# Substitutions in an antibody Fv against a DUF1311 domain-containing protein

Target, a DUF1311 domain-containing protein: MRLPVAVALCLAALPAAAQDWDCDKPADLPQQGMNWCAYQDWQRADRALNVAWPLVVEKAKALDEINREYHPEQANFHDNLLKAQRAWIDYRDGHCGAEGAQYTGGSIRPLIENSCKAQMTRMRTEELLLLLEEG

Starting Fv, numbered sequentially along each chain: VH: QVQLVQSGAEVKKPGSSVKVSCKASGGVFRLYAISWVRQAPGQGLEWMGGILPIDETTNYAQKFQGRVTITADESTSTAYMELSSLRSEDTAVYYCARKRRYDKGSALAYWGRGTLVTVSS VL: DIQMTQSPSTLSASVGDRVTITCRASEGISNYLAWYQQKPGKAPKLLIYKATSLQSGVPSRFSGSRSGTEFTLTISSLQPDDFATYYCQQSYSSPLTFGGGTKVEIK

Predicted complex (target, then binder):
Amino acid sequence: MRLPVAVALCLAALPAAAQDWDCDKPADLPQQGMNWCAYQDWQRADRALNVAWPLVVEKAKALDEINREYHPEQANFHDNLLKAQRAWIDYRDGHCGAEGAQYTGGSIRPLIENSCKAQMTRMRTEELLLLLEEG
Amino acid sequence: QVQLVQSGAEVKKPGSSVKVSCKASGGVFRLYAISWVRQAPGQGLEWMGGILPIDETTNYAQKFQGRVTITADESTSTAYMELSSLRSEDTAVYYCARKRRYDKGSALAYWGRGTLVTVSS
Amino acid sequence: DIQMTQSPSTLSASVGDRVTITCRASEGISNYLAWYQQKPGKAPKLLIYKATSLQSGVPSRFSGSRSGTEFTLTISSLQPDDFATYYCQQSYSSPLTFGGGTKVEIK
């Protein structure tokens, strides 16, 4: 019985996102390489944020559960955390977009935007980790 | 509470290797760089290298490049430092230390008690 | 590599004295400078981070300051518990580097 139709998608996964840029000294690269290295740096920062985020969410839910019995209208740690994170995403994208807009028409704009996002994401991760402290 | 617990003292012969462990508890192991710092008897502190566990990025001081290997095991929250081709000058207390905070340039706030490695014939 | 030059190497002082230890970086390190205290047989203890910020649990008689690439640890009134060796360390770039240490001894 010879039936499964195999769809070959090898060429659909073009290595256009494949890179051979060495990010050890990104300032030595052409602009395309610097832009790509800044994007990779933002992705590294984002991975760290995504490690911290569920830990803070778990703490927020646990504290709200403890407080539900005696302080129900104040058991809103999780809700405020979500509100803050959504606002922060909008702020990051808006602010970094504004920084990038100073270089409209230039090939440097992705470098500026991605570097901004990487820095802001690391700062946010620090804030989230501080919320894991008791206090 | 962040704590770093190191493996016990070791006596080694010249030419051998030593592997010191550093188990972290408290905090988020994956996100904080672990440094290895040594101190020979009567001498100052010397940074050997470090690792960021989430992506296993390592940096080594030039003096130790080629002889030191630093690794991390996320499943056990343990960092390791292996020093090869031991000489008598490698007799020292070996410390692991963790960054105070996540951010770049953070100082080393949490220290293990140290592991004495003695290299003698 | 960024070299950290620490002075003096040894300092004799009495309880109640004002003690000053200096550390100079061979190039700009911003405020990424830490001070550690170490007693014999013990691990270093962080005193000051970011040049001037006092670590939690450290007595207020300890302070740090910066002028350009020159950094200072000050103990305003030396106490018996303060006889120890002190190290500066830059955390600006790899390799992280320590000063040579200052041993504060009882006079």

All structures and binding outcomes described here were computed, not measured.

## Heavy CDR-H1, CDR-H2 and CDR-H3

The first candidate, heavy V28D+L31R+Y102F, was predicted to be a large regression from the starting design, which remained the template. Heavy Val28 had rested on target Leu55, heavy Leu31 on target Ala48, Val51 and Leu129, and heavy Tyr102 on target Arg122, Thr125 and Leu129. The candidate could not be placed reliably. Charges facing a largely nonpolar surface were a plausible cause, although no substitution was isolated.

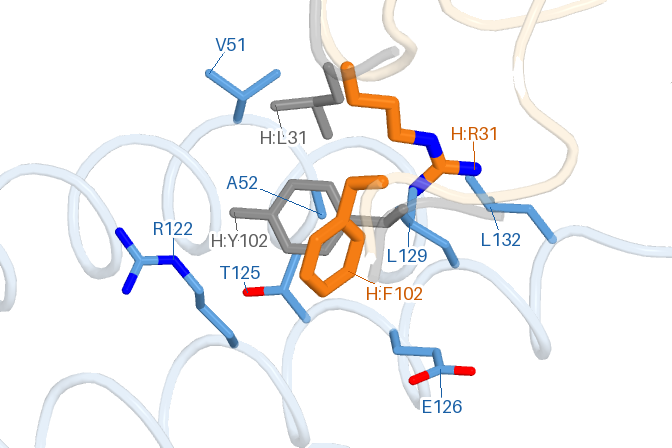
Heavy Y102F and L31R overlaid on the template pose, with old side chains gray, new ones orange, and target residues, including Val51, Thr125 and Leu129, blue. In every panel, a dashed line is a polar contact in that particular model; some don't hold up in repeat predictions, and the text doesn't count them.

For heavy I54R, predicted affinity was far lower than the template's. Heavy Ile54 had lain against target Ala48, whereas arginine yielded no dependable binding mode. A long cation probably suited neither that small nonpolar contact nor the nearby target Arg44 and Arg47.

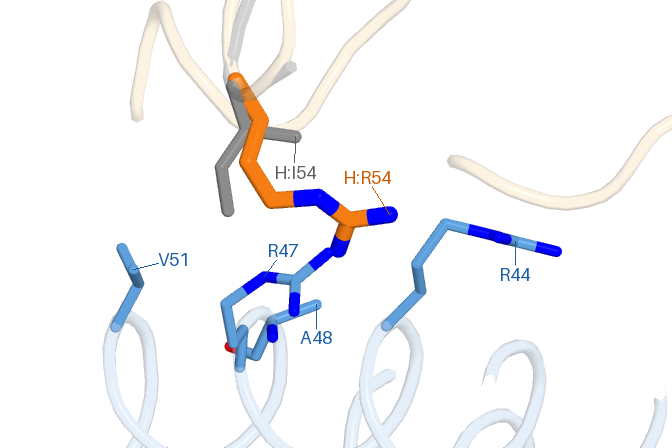
Heavy I54R overlaid on the template pose beside target Arg44, Arg47 and Ala48.

Heavy V28L+Y32V gave a large loss in modelled binding. In the template, heavy Val28 met target Leu55 and heavy Tyr32 only grazed target Leu129. The candidate had no credible pose, and these modest contacts did not explain so large an effect.

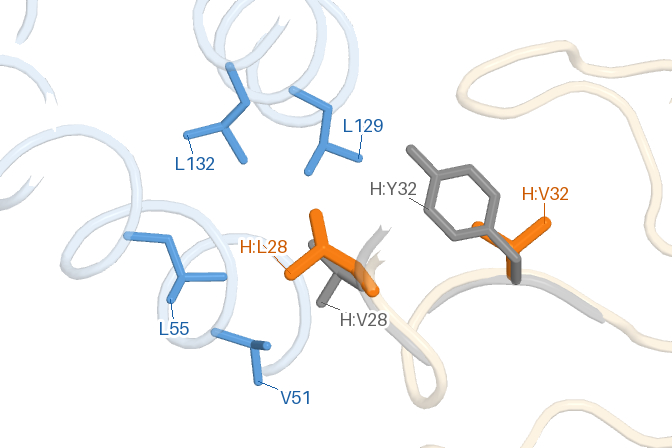
Heavy V28L+Y32V overlaid on the template pose near target Leu55 and Leu129.

Heavy I54L was a predicted improvement and became the template. Leucine sat against target Ala48, as isoleucine had. Moving the side-chain branch away from the backbone may have eased the fit while keeping the contact nonpolar.

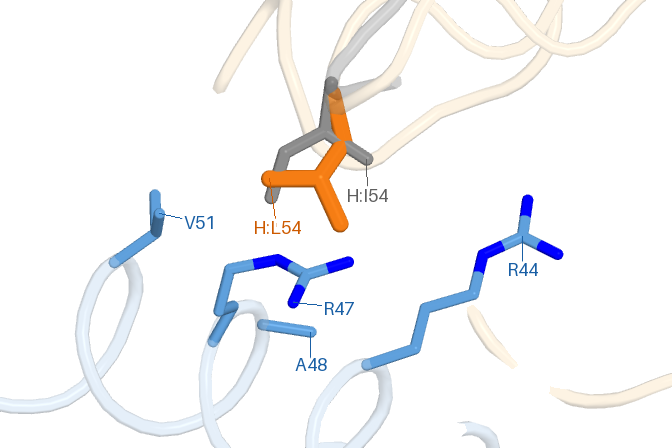
Heavy I54L with target Arg44, Arg47, Ala48 and Val51.

With heavy Y32H+L54F, computed affinity fell far below the template's. Heavy Tyr32 had been hydrogen-bonded to target Glu133, and heavy Leu54 had touched target Ala48. No reliable complex emerged. Histidine may have been too short for the bond, or phenylalanine too bulky for its site.

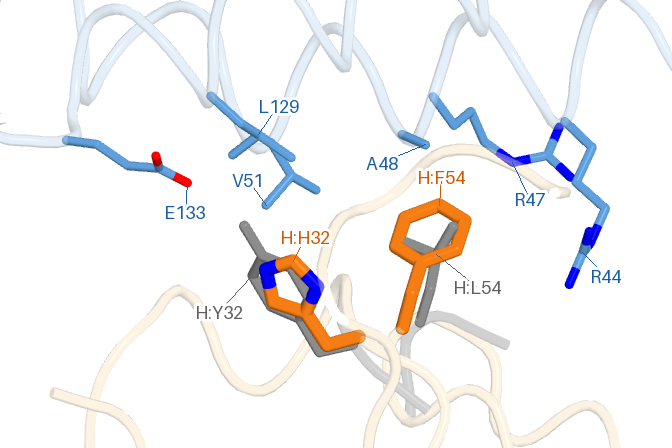
Heavy Y32H+L54F with target Ala48, Leu129 and Glu133.

Heavy Y32K+L54I produced a large loss in predicted binding. It removed the tyrosine bond to target Glu133 and restored isoleucine opposite target Ala48, leaving the pose uncertain. Because the starting design had accommodated isoleucine, lysine was the likelier problem, despite its potential to pair with glutamate.

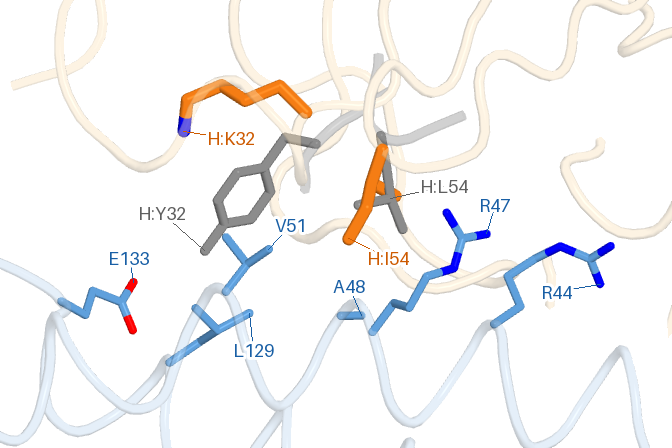
Heavy Y32K+L54I with target Arg47, Ala48, Leu129 and Glu133.

## Around target Arg44, Val51 and Glu126

Heavy T57D+Y102L was modelled as an improvement, and both substitutions entered the template. The hydrogen bond from heavy Thr57 to target Arg44 became a salt bridge from aspartate. Heavy Tyr102 had spanned target Ala48, Arg122, Thr125, Glu126 and Leu129; the smaller leucine contacted Thr125 and Glu126 and made a backbone hydrogen bond to the latter.

Elsewhere, heavy Val28 and Tyr32 settled against target Leu129, and heavy Leu52 against target Arg44. Heavy Leu31 lost target Ala52, heavy Arg101 lost target Leu130, and heavy Tyr32 lost its bond to target Glu133. This comparison could not divide the credit between the substitutions.

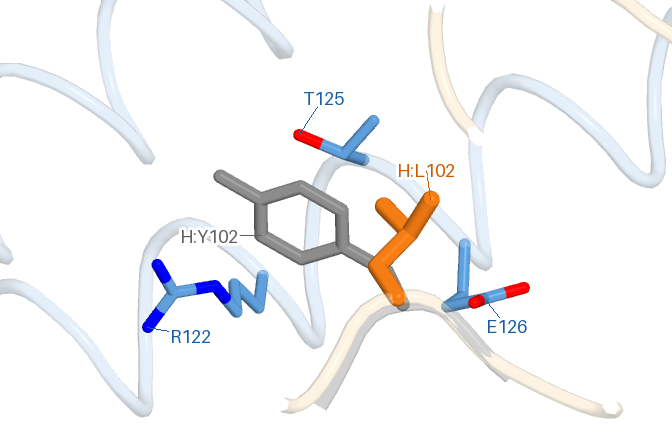
Heavy Y102L near target Arg122, Thr125 and Glu126, with the previous binder overlaid on the new pose.

For heavy L31K+L54K with light E27Q, expected affinity was far lower. Heavy Leu31 had covered target Ala48, Val51 and Leu129, heavy Leu54 had met target Arg47 and Ala48, and light Glu27 had formed a salt bridge with target Lys25. No trustworthy pose remained. Charging the nonpolar contacts and neutralizing the glutamate could each have contributed.

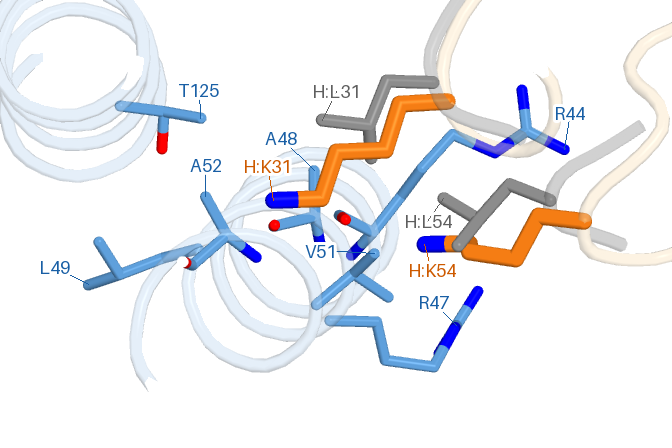
Heavy L31K+L54K overlaid on the template pose near target Arg47, Ala48 and Val51.

Heavy D55W+D57N+D103N brought a large loss in computed binding. Heavy Asp55 had formed salt bridges with target Arg44 and Arg47, and heavy Asp57 with target Arg44, while heavy Asp103 had only brushed target Arg122. The candidate's placement was unresolved, possibly because the target arginines had lost their acidic partners or tryptophan crowded them.

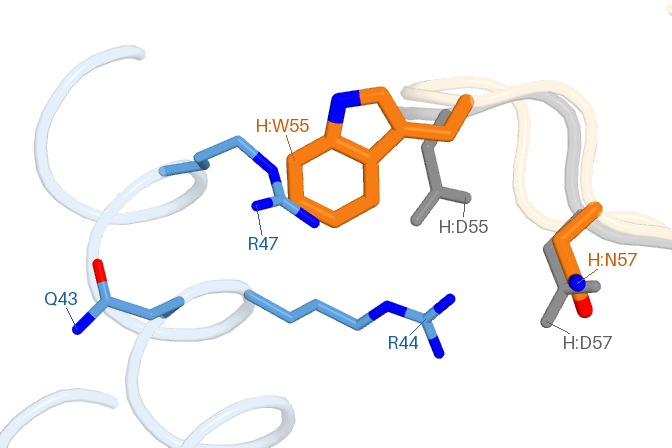
Heavy D55W+D57N overlaid on the template pose beside target Gln43, Arg44 and Arg47.

Heavy R30N was a predicted regression from the template. Both arginine and asparagine scarcely reached target Val51, so the local contact offered no explanation. Heavy Val28 and Tyr32 did lose their packing against target Leu129, suggesting an indirect effect on how the loop sat.

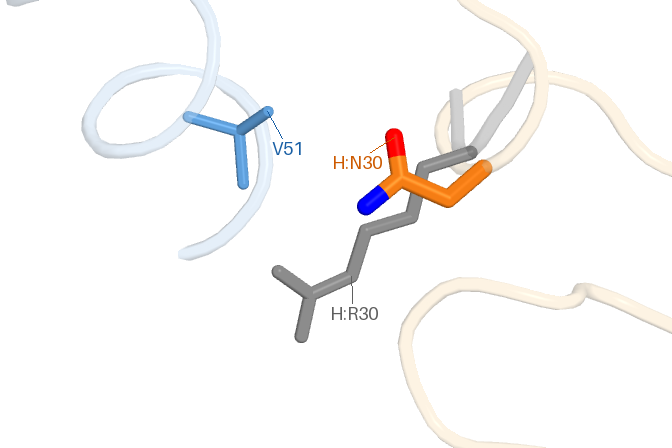
Heavy R30N beside target Val51.

The reversion heavy L102Y had lower modelled affinity than the template. Tyrosine covered target Arg122, Thr125, Glu126 and Leu129 but lacked leucine's backbone bond to Glu126. The contacts that heavy Leu31, Tyr32 and Arg101 had given up earlier returned. However, heavy Val28 left target Leu129, heavy Leu52 left target Arg44, and heavy Asp55 lost its salt bridge to target Arg47. In this background, broader packing apparently did not repay those losses.

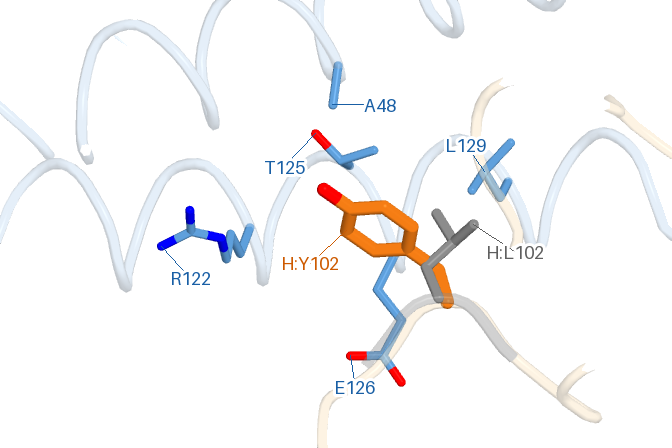
Heavy L102Y near target Arg122, Thr125, Glu126 and Leu129, with the previous binder overlaid on the new pose.

Heavy R30L+L102Y+D103S gave a gain in predicted binding and became the template. Heavy Leu30 packed against target Val51, which arginine had hardly reached. Heavy Tyr102 again stretched across target Ala48, Arg122, Thr125, Glu126 and Leu129. Heavy Ser103, replacing an aspartate that had skimmed target Arg122, formed backbone and side-chain hydrogen bonds to target Glu126.

Heavy Leu31, Leu54 and Arg101 gained target Ala52, Val51 and Leu130, respectively. Heavy Val28 lost target Leu129, and target Arg44 lost both heavy Leu52 and its salt bridge with heavy Asp57. Since the tyrosine alone had been unfavorable, the gain presumably came from R30L, D103S or both, perhaps through added nonpolar contact and a hydrogen-bond donor replacing an acid near target Glu126.

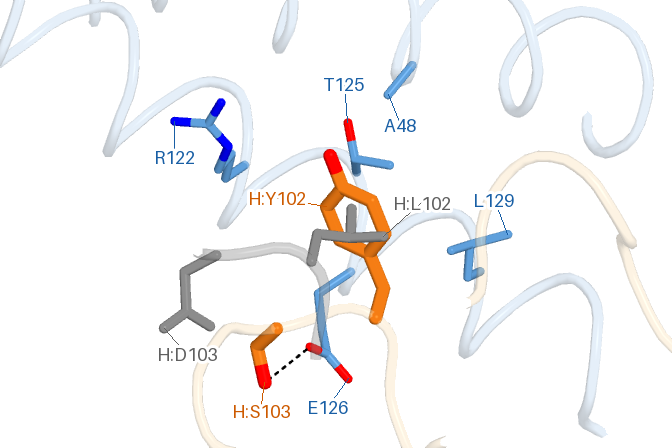
Heavy L102Y+D103S with target Arg122, Thr125, Glu126 and Leu129.

## Around target Ala48 and Leu129

Heavy L31Y was computed to be a large regression. Leucine had fitted among target Ala48, Val51, Ala52 and Leu129. Tyrosine kept those contacts, added target Thr125 and hydrogen-bonded to the backbone of target Ala48 and Ala52, while heavy Tyr32 gained packing against target Glu133. Yet heavy Val28, Leu30 and Leu54 lost target Leu55, Val51 and Arg47, respectively. The larger ring seemed to win its contacts at its neighbors' expense.

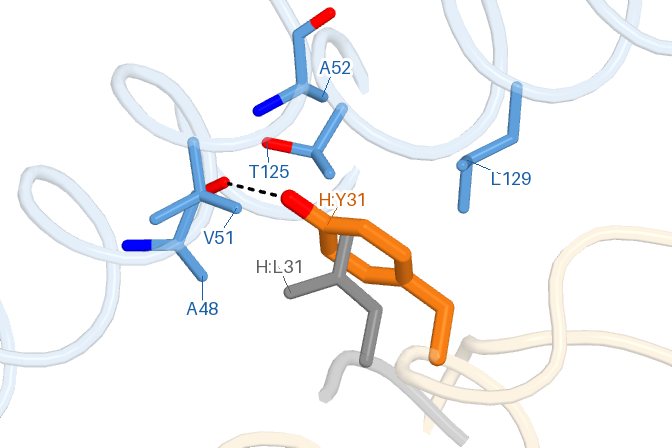
Heavy L31Y with target Ala48, Val51, Ala52, Thr125 and Leu129.

For heavy L31F+D55R+Y102F, predicted affinity was far lower, and the pose shifted. Heavy Phe31 kept leucine's contacts except target Ala48. Heavy Asp55 had lain against target Arg44, whereas arginine formed a salt bridge with target Glu126. Heavy Phe102 left target Ala48, Arg122 and Thr125 to lie on Glu126, Leu129 and Leu130, with a backbone hydrogen bond to target Glu133.

Heavy Leu54 and Arg101 found new hydrogen bonds, but heavy Val28, Leu30 and Leu54 again lost target Leu55, Val51 and Arg47. The charge reversal or the ring at heavy position 31 may have driven the displacement.

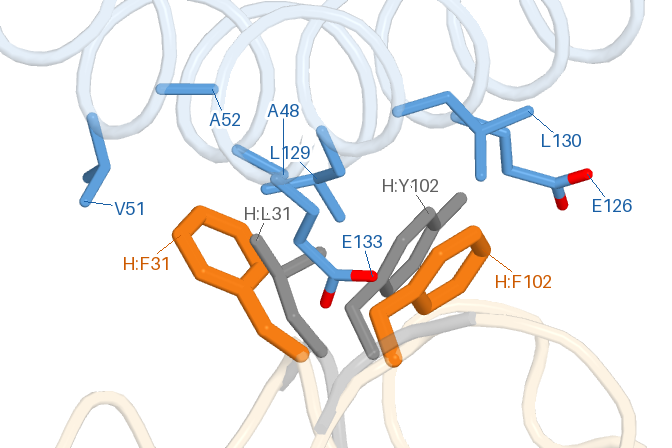
Heavy L31F+Y102F near target Val51, Glu126, Leu129 and Glu133, with the previous binder overlaid on the new pose.

Heavy V28W+Y32T+S103R caused a large loss in modelled binding. In the template, heavy Val28 touched target Leu55, heavy Tyr32 engaged target Leu129 and Glu133, and heavy Ser103 bonded to target Glu126. No convincing arrangement was found for the candidate. Each substitution changed side-chain size considerably, and their effects could not be separated.

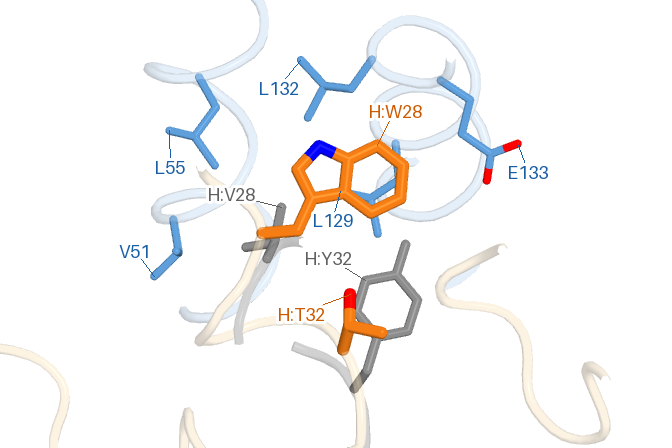
Heavy V28W+Y32T with target Leu55, Leu129 and Glu133.

Heavy L31V+Y32R+S103D was a large predicted regression, with no well-defined pose. Valine shortened the side chain that had reached target Ala48, Val51, Ala52 and Leu129, and arginine replaced the tyrosine bonded to target Glu133. Aspartate returned a like charge beside target Glu126, where serine had made hydrogen bonds. Any of these could have mattered.

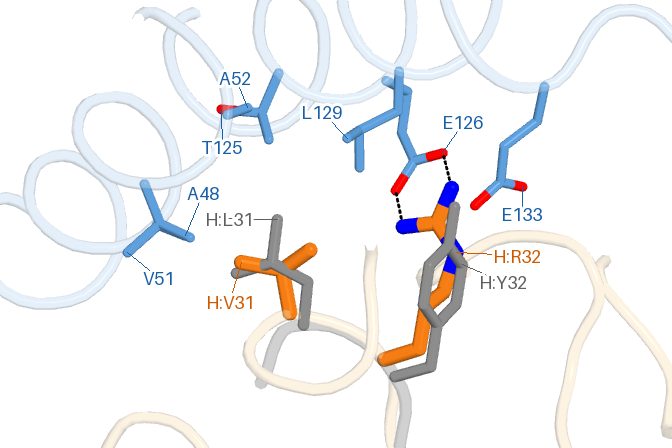
Heavy L31V+Y32R with target Ala48, Val51, Leu129 and Glu133.

Heavy Y102F showed approximate parity in predicted binding, and the template was kept. Phenylalanine preserved the contacts with target Ala48, Arg122, Thr125, Glu126 and Leu129, although heavy Leu54 lost target Val51. The hydroxyl thus appeared dispensable, suggesting that earlier candidates containing Y102F had suffered mainly from their other substitutions.

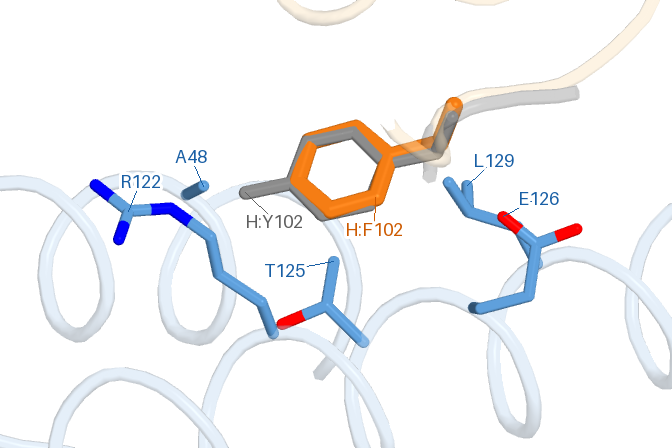
Heavy Y102F with target Ala48, Arg122, Thr125, Glu126 and Leu129.

## The whole interface

The best design carried heavy R30L+I54L+T57D+D103S. It was predicted to bind far better than the starting Fv, with moderate confidence in the modelled interface.

Final Fv: VH: QVQLVQSGAEVKKPGSSVKVSCKASGGVFLLYAISWVRQAPGQGLEWMGGILPLDEDTNYAQKFQGRVTITADESTSTAYMELSSLRSEDTAVYYCARKRRYSKGSALAYWGRGTLVTVSS VL: DIQMTQSPSTLSASVGDRVTITCRASEGISNYLAWYQQKPGKAPKLLIYKATSLQSGVPSRFSGSRSGTEFTLTISSLQPDDFATYYCQQSYSSPLTFGGGTKVEIK

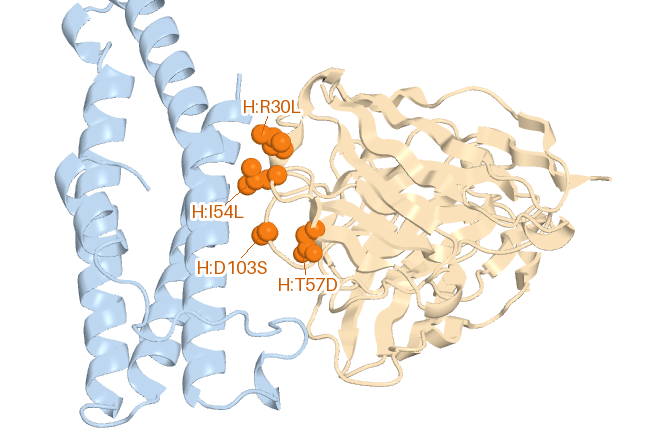
The final complex, with the target pale blue, the binder pale orange and side chains that differ from the start as orange spheres.

The predictions favored medium-sized aliphatic side chains against the helical patch of target Ala48, Val51, Ala52 and Leu55, supplied by heavy Val28, Leu30, Leu31 and Leu54. Single substitutions supported this most directly at heavy positions 31 and 54. Heavy Tyr32 joined packing against target Leu129 with a hydrogen bond to target Glu133; every candidate replacing it fared far worse, though always with other changes present.

In CDR-H3, the favored arrangement paired heavy Arg101 with target Glu126 and Glu133, and the small, neutral heavy Ser103 with target Glu126. Heavy position 102 called for a hydrophobic group whose best shape depended on context: leucine outperformed tyrosine alongside heavy Arg30 and Asp103, while tyrosine and phenylalanine were comparable in the final background. Aspartates at heavy positions 55 and 57 complemented target Arg44 and Arg47, although their salt bridges did not persist in the final model.

The predictions argued against positive charge or aromatic bulk at heavy positions 31 and 54 and, less directly, against replacing heavy Tyr32 or Asp55. They also disfavored extra contacts at one residue when these came at the cost of the surrounding nonpolar packing.